Side-chain choices in an antibody Fv against an Activator of Hsp90 ATPase homologue domain

The starting design is an antibody Fv modelled against the Activator of Hsp90 ATPase homologue 1/2-like C-terminal domain-containing protein, where it sits across surface loops and a neighbouring helix.

Target sequence: MNPTDTTAQSQTESISFEFDLKHSPEKVWRALTEPALLAEWLLPTIGLQLEPGAAFTLKTQPYPGWDGTVNCRFVEIEAHRKLSYTWSVPFLETVVTFTLTPTASGTRLSLVQSGFKPDQKQNFGGARYGWKMMGGKLVDLLERIS

Starting design: VH: QVQLQESGPGLVKPSETLSLTCTVSGFSISNAFWHWVRQAPGKGLEWLGVIAYKGNSYYNTPFTSRLTISVDTSKNQFSLKLSSVTAADTAVYYCARNTFGYFDHWGQGTLVTVSS VL: EIVLTQSPDFQSVTPKEKVTITCRASQSVDWQLHWYQQKPDQSPKLLIKHIDELESGIPSRFSGSGSGTDFTLTINSLEAEDAATYYCQQSDLDTTTFGQGTKLEIK

This is the structural model for those sequences.
């Protein structure tokens, strides 16, 4: 049951997932912030510097009209607690927010992507599916690293 | 809800220009990538090209010298012009929407015959 | 340019059988591999996007799988209405390509 899709029904503005992880907040934070780890579960990064307001890019598979560049800018960085950045692709401007809460057995990780407009139902659905797949890779990665 | 409809002449003479329009309803043309795909009788699907959100076009290599795709945002339409046509250009022409690398909405298709 | 080669070109099939159609790419393809169904005199219809994600409204007997260069569309209990031509499609930076198609006919 990792991740659990907690997206509210009857709307297409915000995507939400919850993870119940048997790993410390510090370890989970490394997986969210280190370029080598991000490349394993999410996407390869370019120019990532972990500073408020700093810009970086993620690279995914391109298609005609788009070179696969996701433009990102950090909004909030609260070490081992909260990480938020913009997620910009053609026609879509959203914000991704990770929240880490310590638990008795590890970390509860909350993932929210918000800012989808009413005419972006296909973007919403694709992103929701993508986060489920990438979330599974994050869980597997955390089992492999120390 | 999102609908695409091809329109234009069904018969074009050799050496002339094939011209088609795709009318989009239920969605703003400024918010997706718009493609033309064709299918010769009894053959497979052949991608022709795309118009990007800033009006830049990308064409499949065999068509780069003959193909123009353009957009008219005020009419919520995009268009195809294929110059110097021959019988080999006889096909059903489809317009299609693409947002994430796949074609989720297609027009009904319009047959264009190139015949003297 | 990535070339997609489907197998078989044609298959005569019996209702209720499991059918598999393969798509082989000339180069590795990440998740930009999709499947379409086209019935006679109709537009293509999206079945599966991103290898294995079923499009809304498509029956669950359809599934997709694969990675790298080898991909498969599976129909787990063929219905008569599934007689059609099936295409795989991928995209890269400058182009998108389709496989040559696989025609299924009912015996």
């Amino acid at each position: 049951m990792n991740p659990t899709d907690t997206t509210a029904q009857s709307q297409t503005e915000s995507i939400s997932f919850e993870f119940d992880l048997k790993h410390s907040p510090e370890k989970v934070w490394r997986a969210l912030t280190e370029p080598a780890l991000l490349a394993e579960w999410l996407l390869p990064t370019i120019g990532l510097q972990l500073e408020p307001g700093a810009a970086f890019t993620l690279k995914t598979q391109p298609y005609p009209g788009w070179d696969g560049t996701v433009n990102c800018r950090f909004v909030e960085i609260e070490a081992h607690r909260k990480l938020s950045y913009t997620w910009s692709v053609p026609f879509l401007e959203t914000v991704v927010t990770f929240t880490l809460t310590p638990t008795a057995s590890g970390t509860r990780l909350s993932l929210v992507q918000s800012g989808f407009k009413p005419d972006q139902k296909q973007n919403f659905g694709g992103a929701r599916y993508g986060w489920k797949m990438m979330g599974g890779k994050l869980v597997d990665l955390l089992e492999r690293i120390s | 809800q999102v609908q695409l409809q091809e329109s234009g002449p069904g018969l074009v003479k050799p050496s002339e220009t094939l011209s088609l329009t795709c009318t989009v309803s239920g969605f703003s043309i400024s918010n997706a990538f718009w493609h033309w795909v064709r299918q010769a009788p009894g053959k497979g699907l052949e991608w022709l090209g795309v118009i990007a959100y800033k009006g830049n076009s990308y064409y499949n290599t065999p068509f780069t010298s003959r193909l123009t795709i353009s957009v008219d945002t005020s009419k919520n339409q995009f268009s195809l012009k294929l110059s110097s046509v021959t019988a080999a250009d006889t096909a059903v022409y489809y317009c299609a929407r693409n947002t994430f690398g796949y074609f989720d909405h297609w027009g009904q298709g319009t047959l264009v015959t190139v015949s003297s | 340019e990535i070339v997609l080669t489907q197998s078989p070109d044609f298959q005569s099939v019996t209702p209720k059988e499991k059918v598999t159609i393969t798509c082989r790419a000339s180069q590795s393809v990440d998740w930009q591999l999709h499947w379409y169904q086209q019935k006679p005199d109709q537009s293509p219809k999206l079945l599966i996007k991103h290898i294995d994600e079923l499009e809304s409204g498509i029956p669950s007997r359809f599934s997709g799988s694969g990675s790298g260069t080898d991909f498969t569309l599976t129909i787990n209990s063929l219905e008569a209405e599934d007689a059609a031509t099936y295409y795989c499609q991928q995209s890269d930076l400058d182009t998108t390509t389709f496989g040559q198609g696989t025609k299924l006919e009912i015996k």

Residues are numbered sequentially along each chain, not by an antibody scheme, and binder residues are marked VH or VL. All structures and effects on binding are computed, and none has been tested by experiment.

The target loop from Thr60 to Asp67 meets both chains. VH Phe33 lies against its Tyr63, Gly65 and Trp66 and also reaches target Pro90 and Phe91, while VH Trp47 and VH Val50 cover target Pro64. VL Ser91 and VL Leu93 rest on the same loop. On the target helix, Gln122 forms hydrogen bonds with VH Tyr102 and VH Asp104, and Tyr129 forms one with VL Asp52. Each candidate is made from and compared with the current lead, initially this design.

1. VL Asp30→Asn/Ser91→Ile, in CDR-L1 and CDR-L3, is expected to reduce affinity. In the lead, the aspartate only grazes target Gln61 and the serine lies against target Tyr63. The candidate has no reliable modelled placement, so its contacts are unknown. A branched isoleucine may crowd the tyrosine, but that cannot be separated from the loss of a negative charge.

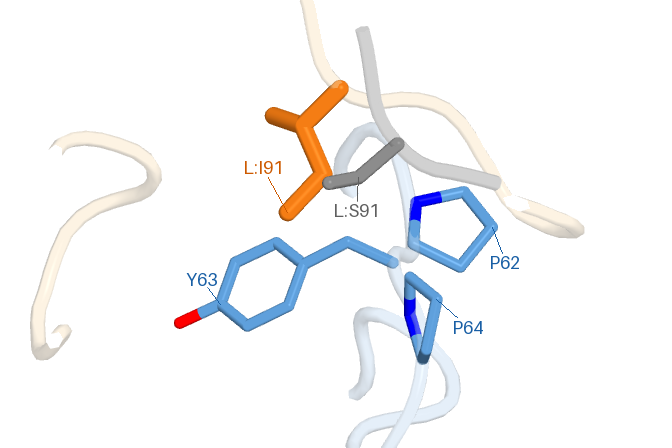
VL Ser91→Ile beside target Pro62, Tyr63 and Pro64, with the old side chain in gray, the new one in orange and target residues in blue. Throughout, dashed lines are the polar contacts of just the one model drawn; the text counts only contacts that most of the models share.

2. With VL Ser91→Met alone, predicted binding is weaker. The serine's contact with target Tyr63 gives way to an uncertain binding arrangement. Flexible methionine and branched isoleucine are both larger and less polar than serine, which suggests that a small polar group suits this spot.

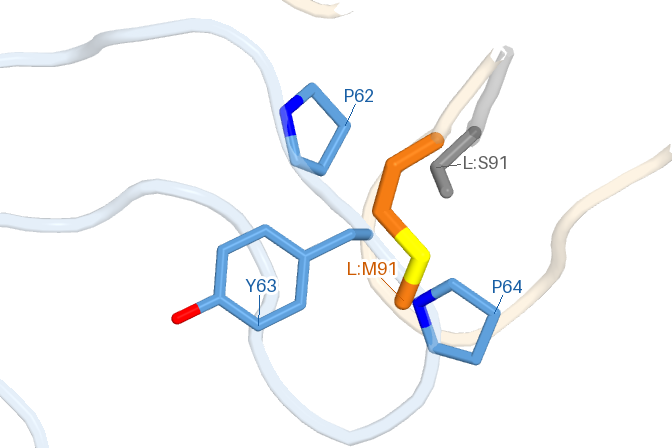
VL Ser91→Met, laid onto the earlier design's pose, near target Pro62, Tyr63 and Pro64.

3. Computed binding goes down with VH Asp104→Arg in CDR-H3. The aspartate rests against target Gln122 and hydrogen-bonds to it, whereas the arginine candidate cannot be positioned with confidence. A carboxylate can accept a hydrogen bond from a glutamine amide, and a long, positively charged donor is probably a poor substitute.

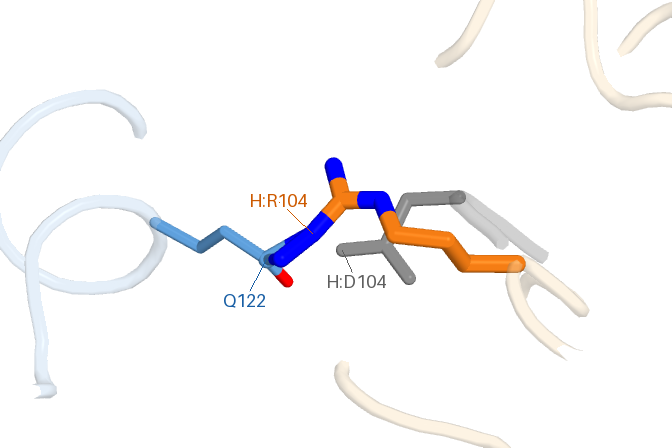
VH Asp104→Arg next to target Gln122.

4. VH Ala32→Trp/VL Val29→Tyr alters the first CDR of each chain, and the modelled interface deteriorates. The alanine only brushes target Phe91, and the valine makes no consistent target contact. No dependable pose emerges for the candidate. Large rings could distort either binder loop, but the responsibility cannot be assigned to one mutation.

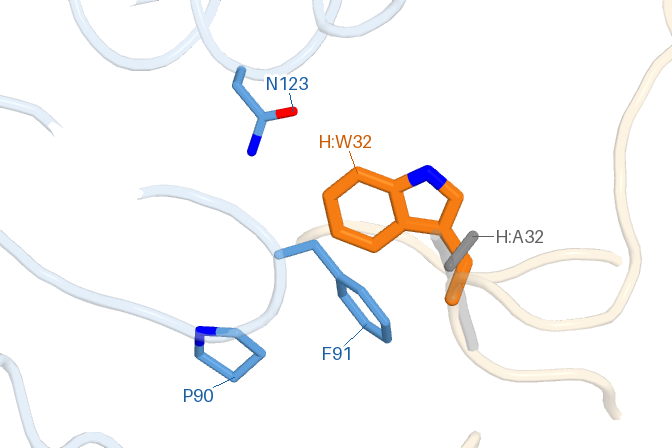
VH Ala32→Trp with target Pro90, Phe91 and Asn123.

5. The CDR-H3 mutation VH Phe100→Tyr weakens predicted binding. The phenylalanine lies against Gln122 and Asn123 of the target helix, while the tyrosine's contacts remain unresolved. The only addition is a hydroxyl group, so extra length or the cost of burying a polar atom is a plausible cause.

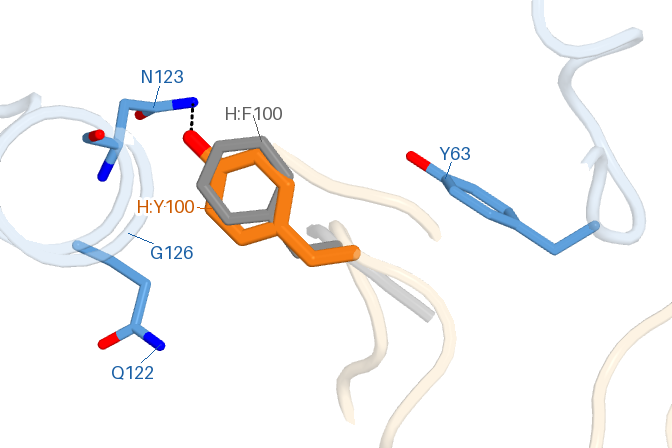
VH Phe100→Tyr among target Tyr63, Gln122, Asn123 and Gly126.

6. For VH Ala32→Ile, computed binding goes down. The alanine is at the edge of contact with target Phe91, and the isoleucine candidate yields no trustworthy complex. Together with the earlier tryptophan candidate, this suggests that CDR-H1 has little room here, even with a hydrophobic target residue nearby.

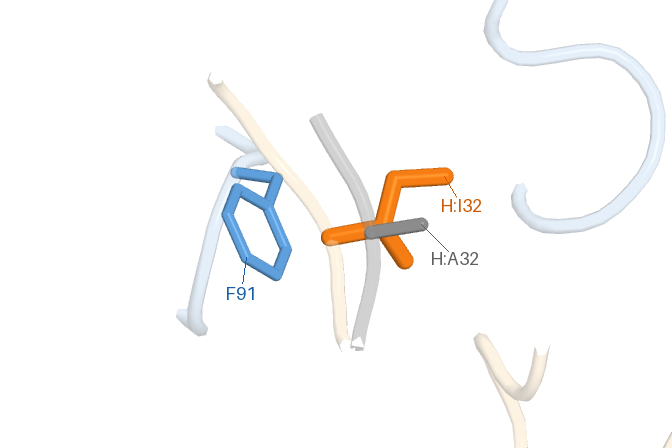
VH Ala32→Ile, superimposed on the earlier design's pose, near target Phe91.

7. Combining VH Tyr58→Leu/VL Ser91→Met is expected to reduce affinity. In the lead, the CDR-H2 tyrosine covers target Gly65 and the serine meets target Tyr63. The new contacts cannot be established. Because the methionine is already unfavorable alone, this candidate says little about the leucine.

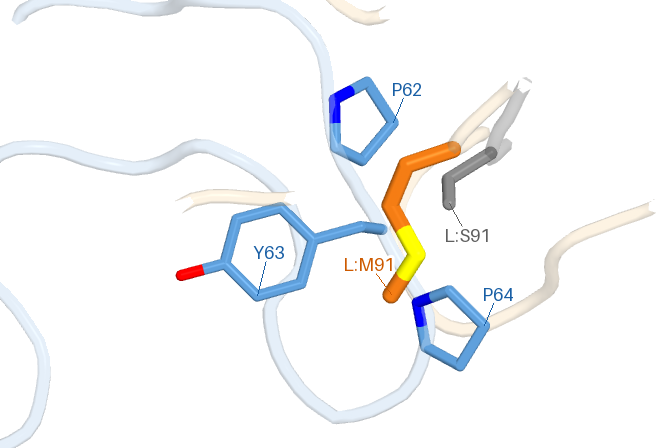
VL Ser91→Met, overlaid on the earlier design's pose, with target Pro62, Tyr63 and Pro64.

8. With VH Tyr53→Trp/VL Lys49→Tyr, the modelled interface deteriorates, and the starting design remains the lead. The CDR-H2 tyrosine packs against target Phe91, while the framework lysine has no stable target contact. The candidate's placement is too uncertain to show whether the larger ring, the lysine replacement or both are at fault.

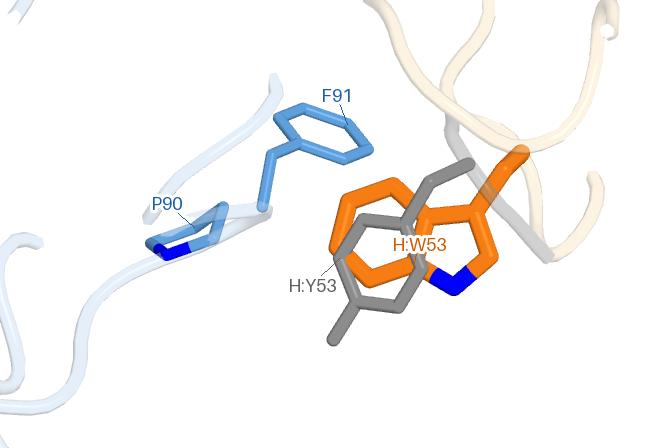
VH Tyr53→Trp beside target Pro90 and Phe91.

9. VH Tyr102→Phe in CDR-H3 makes predicted binding far stronger and gives a new lead. Without its hydroxyl, the ring loses its hydrogen bond to target Gln122 but still lies against that residue. VL Lys49 and VL Glu55 now hydrogen-bond to the glutamine, and VH Phe100 no longer packs against it. Removing the hydroxyl may free the amide for better partners, with lysine as donor and glutamate as acceptor. A hydrogen bond is therefore best judged against the alternatives it excludes.

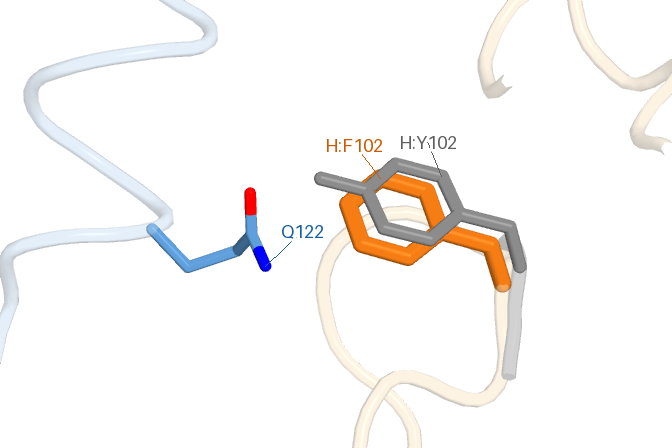
VH Tyr102→Phe next to target Gln122.

10. VL Thr96→Val in CDR-L3 leaves computed binding essentially unchanged, so the current lead stays. Valine has nearly the shape of threonine, with a methyl in place of the hydroxyl, and it turns a glancing contact with target Pro64 into packing. That suits the nonpolar proline ring, but brings no clear predicted benefit by itself.

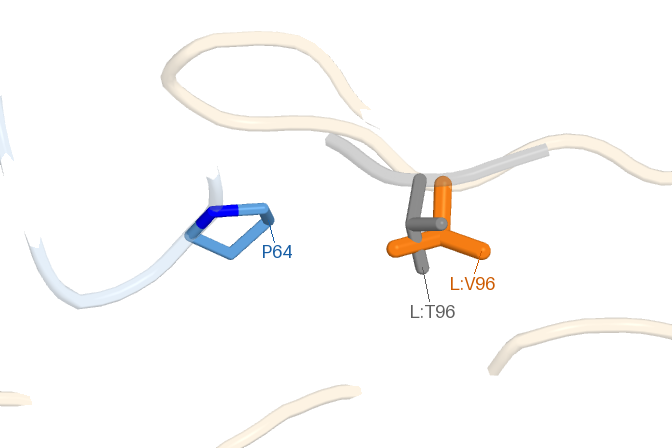
VL Thr96→Val beside target Pro64.

11. The pair VH Asn98→Met/VL Thr96→Val is expected to enhance affinity, and both mutations are carried forward. Where the CDR-H3 asparagine scarcely reaches target Tyr63, methionine packs against it. The valine again meets target Pro64, although VH Trp47 and VH Val50 lose their contact with it. Since the valine alone is neutral, the gain probably comes from fitting a flexible, nonpolar methionine against an aromatic ring. Whether it also requires the valine is untested.

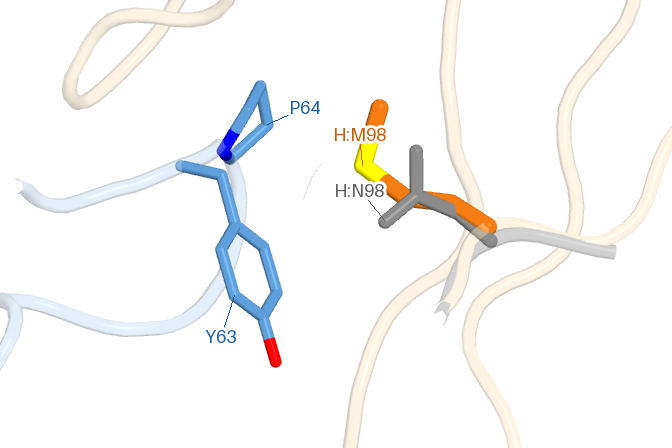
VH Asn98→Met with target Tyr63 and Pro64.

12. Predicted binding stays about the same with VH Ser57→Ala in CDR-H2, and the mutation is not kept. Neither side chain holds a steady contact with the target, which fits the neutral result. VH Trp47 returns to target Pro64 without evident benefit.

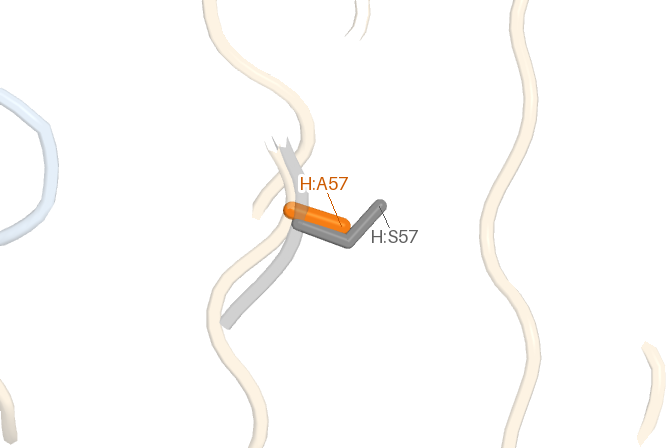
VH Ser57→Ala, with no target residue close enough to be drawn.

13. With VH Phe33→Leu in CDR-H1, computed binding goes down, and the current lead is retained. Leucine keeps the contacts with target Tyr63, Gly65 and Phe91 but loses Pro90. Added packing of VH Trp47 on target Pro64 and of VH Asp104 on target Gln122 does not compensate. The broad aromatic ring seems better able to span the two target loops.

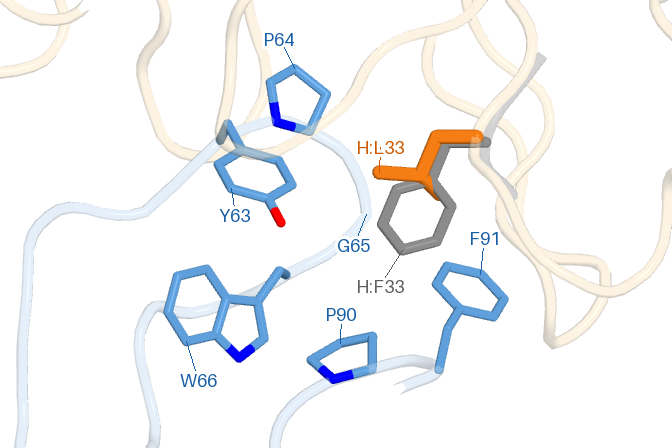
VH Phe33→Leu among target Tyr63, Pro64, Gly65, Trp66, Pro90 and Phe91.

14. With VH Phe100→Leu in CDR-H3, the modelled interface improves, and this candidate becomes the lead. By this stage the phenylalanine only skims target Tyr63, and leucine makes similarly faint contact with target Tyr63, Gln122 and Asn123, so direct contacts do not explain the gain. Elsewhere, VH His35 and VH Met98 gain packing on target Pro64, as does VH Asp104 on target Gln122, while VH Tyr58 leaves target Gly65. A smaller side chain may let its neighbours settle, a reading consistent with the weaker prediction for tyrosine at this position.

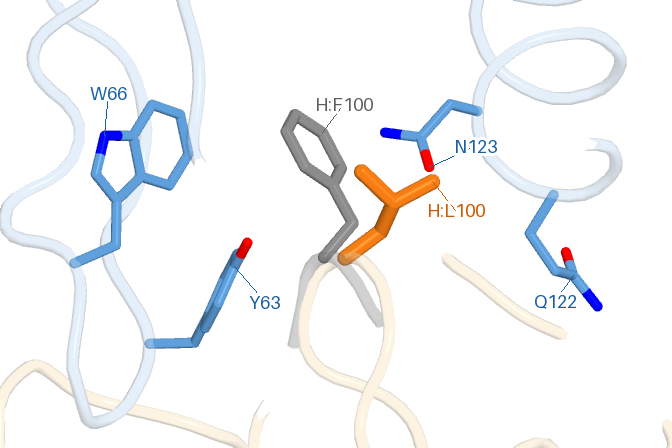
VH Phe100→Leu near target Tyr63, Trp66, Gln122 and Asn123.

The best design overall is candidate 14, which carries VH Asn98→Met/Phe100→Leu/Tyr102→Phe and VL Thr96→Val. Its predicted binding is far stronger than that of the starting design, and its interface is modelled with confidence.

Final design: VH: QVQLQESGPGLVKPSETLSLTCTVSGFSISNAFWHWVRQAPGKGLEWLGVIAYKGNSYYNTPFTSRLTISVDTSKNQFSLKLSSVTAADTAVYYCARMTLGFFDHWGQGTLVTVSS VL: EIVLTQSPDFQSVTPKEKVTITCRASQSVDWQLHWYQQKPDQSPKLLIKHIDELESGIPSRFSGSGSGTDFTLTINSLEAEDAATYYCQQSDLDTVTFGQGTKLEIK

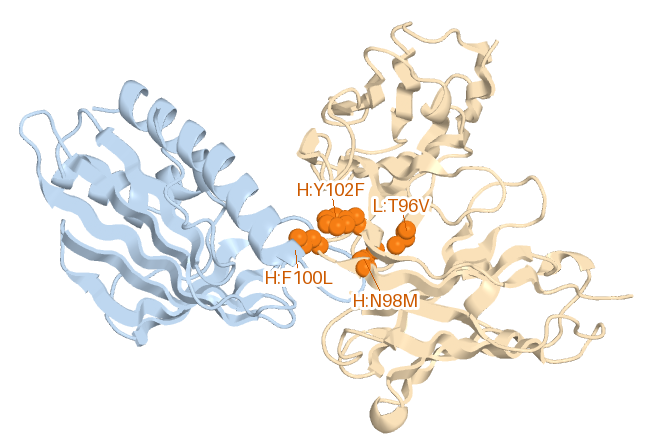
The whole final complex, with the target in pale blue, the binder in pale orange and the side chains that differ from the start as orange spheres.

On the target loops, the predictions favor well-fitted, largely nonpolar packing. Aromatic VH Phe33 bridges target Tyr63 and Gly65 to Pro90 and Phe91, and VH Tyr53 adds to the contact with the last of these. Flexible VH Met98 covers target Tyr63 and Pro64, joined at the proline by VH His35 and VL Val96. VL Leu93 lies against target Pro62 and Asp67, while VL Asp30 and VL Gln32 hydrogen-bond to target Gln61 and the Pro62 backbone, respectively.

On the helix, they favor surrounding target Gln122 with a hydroxyl-free ring at VH 102, aspartate at VH 104, and hydrogen-bond partners at VL Lys49 and VL Glu55. Target Tyr129 is met by VL Asp52 and VL Glu53, and leucine is preferred to an aromatic ring at VH 100.

The predictions argue against added bulk at VH 32 or VL 91, tyrosine at VH 100 or VH 102, arginine at VH 104, and leucine in place of the ring at VH 33.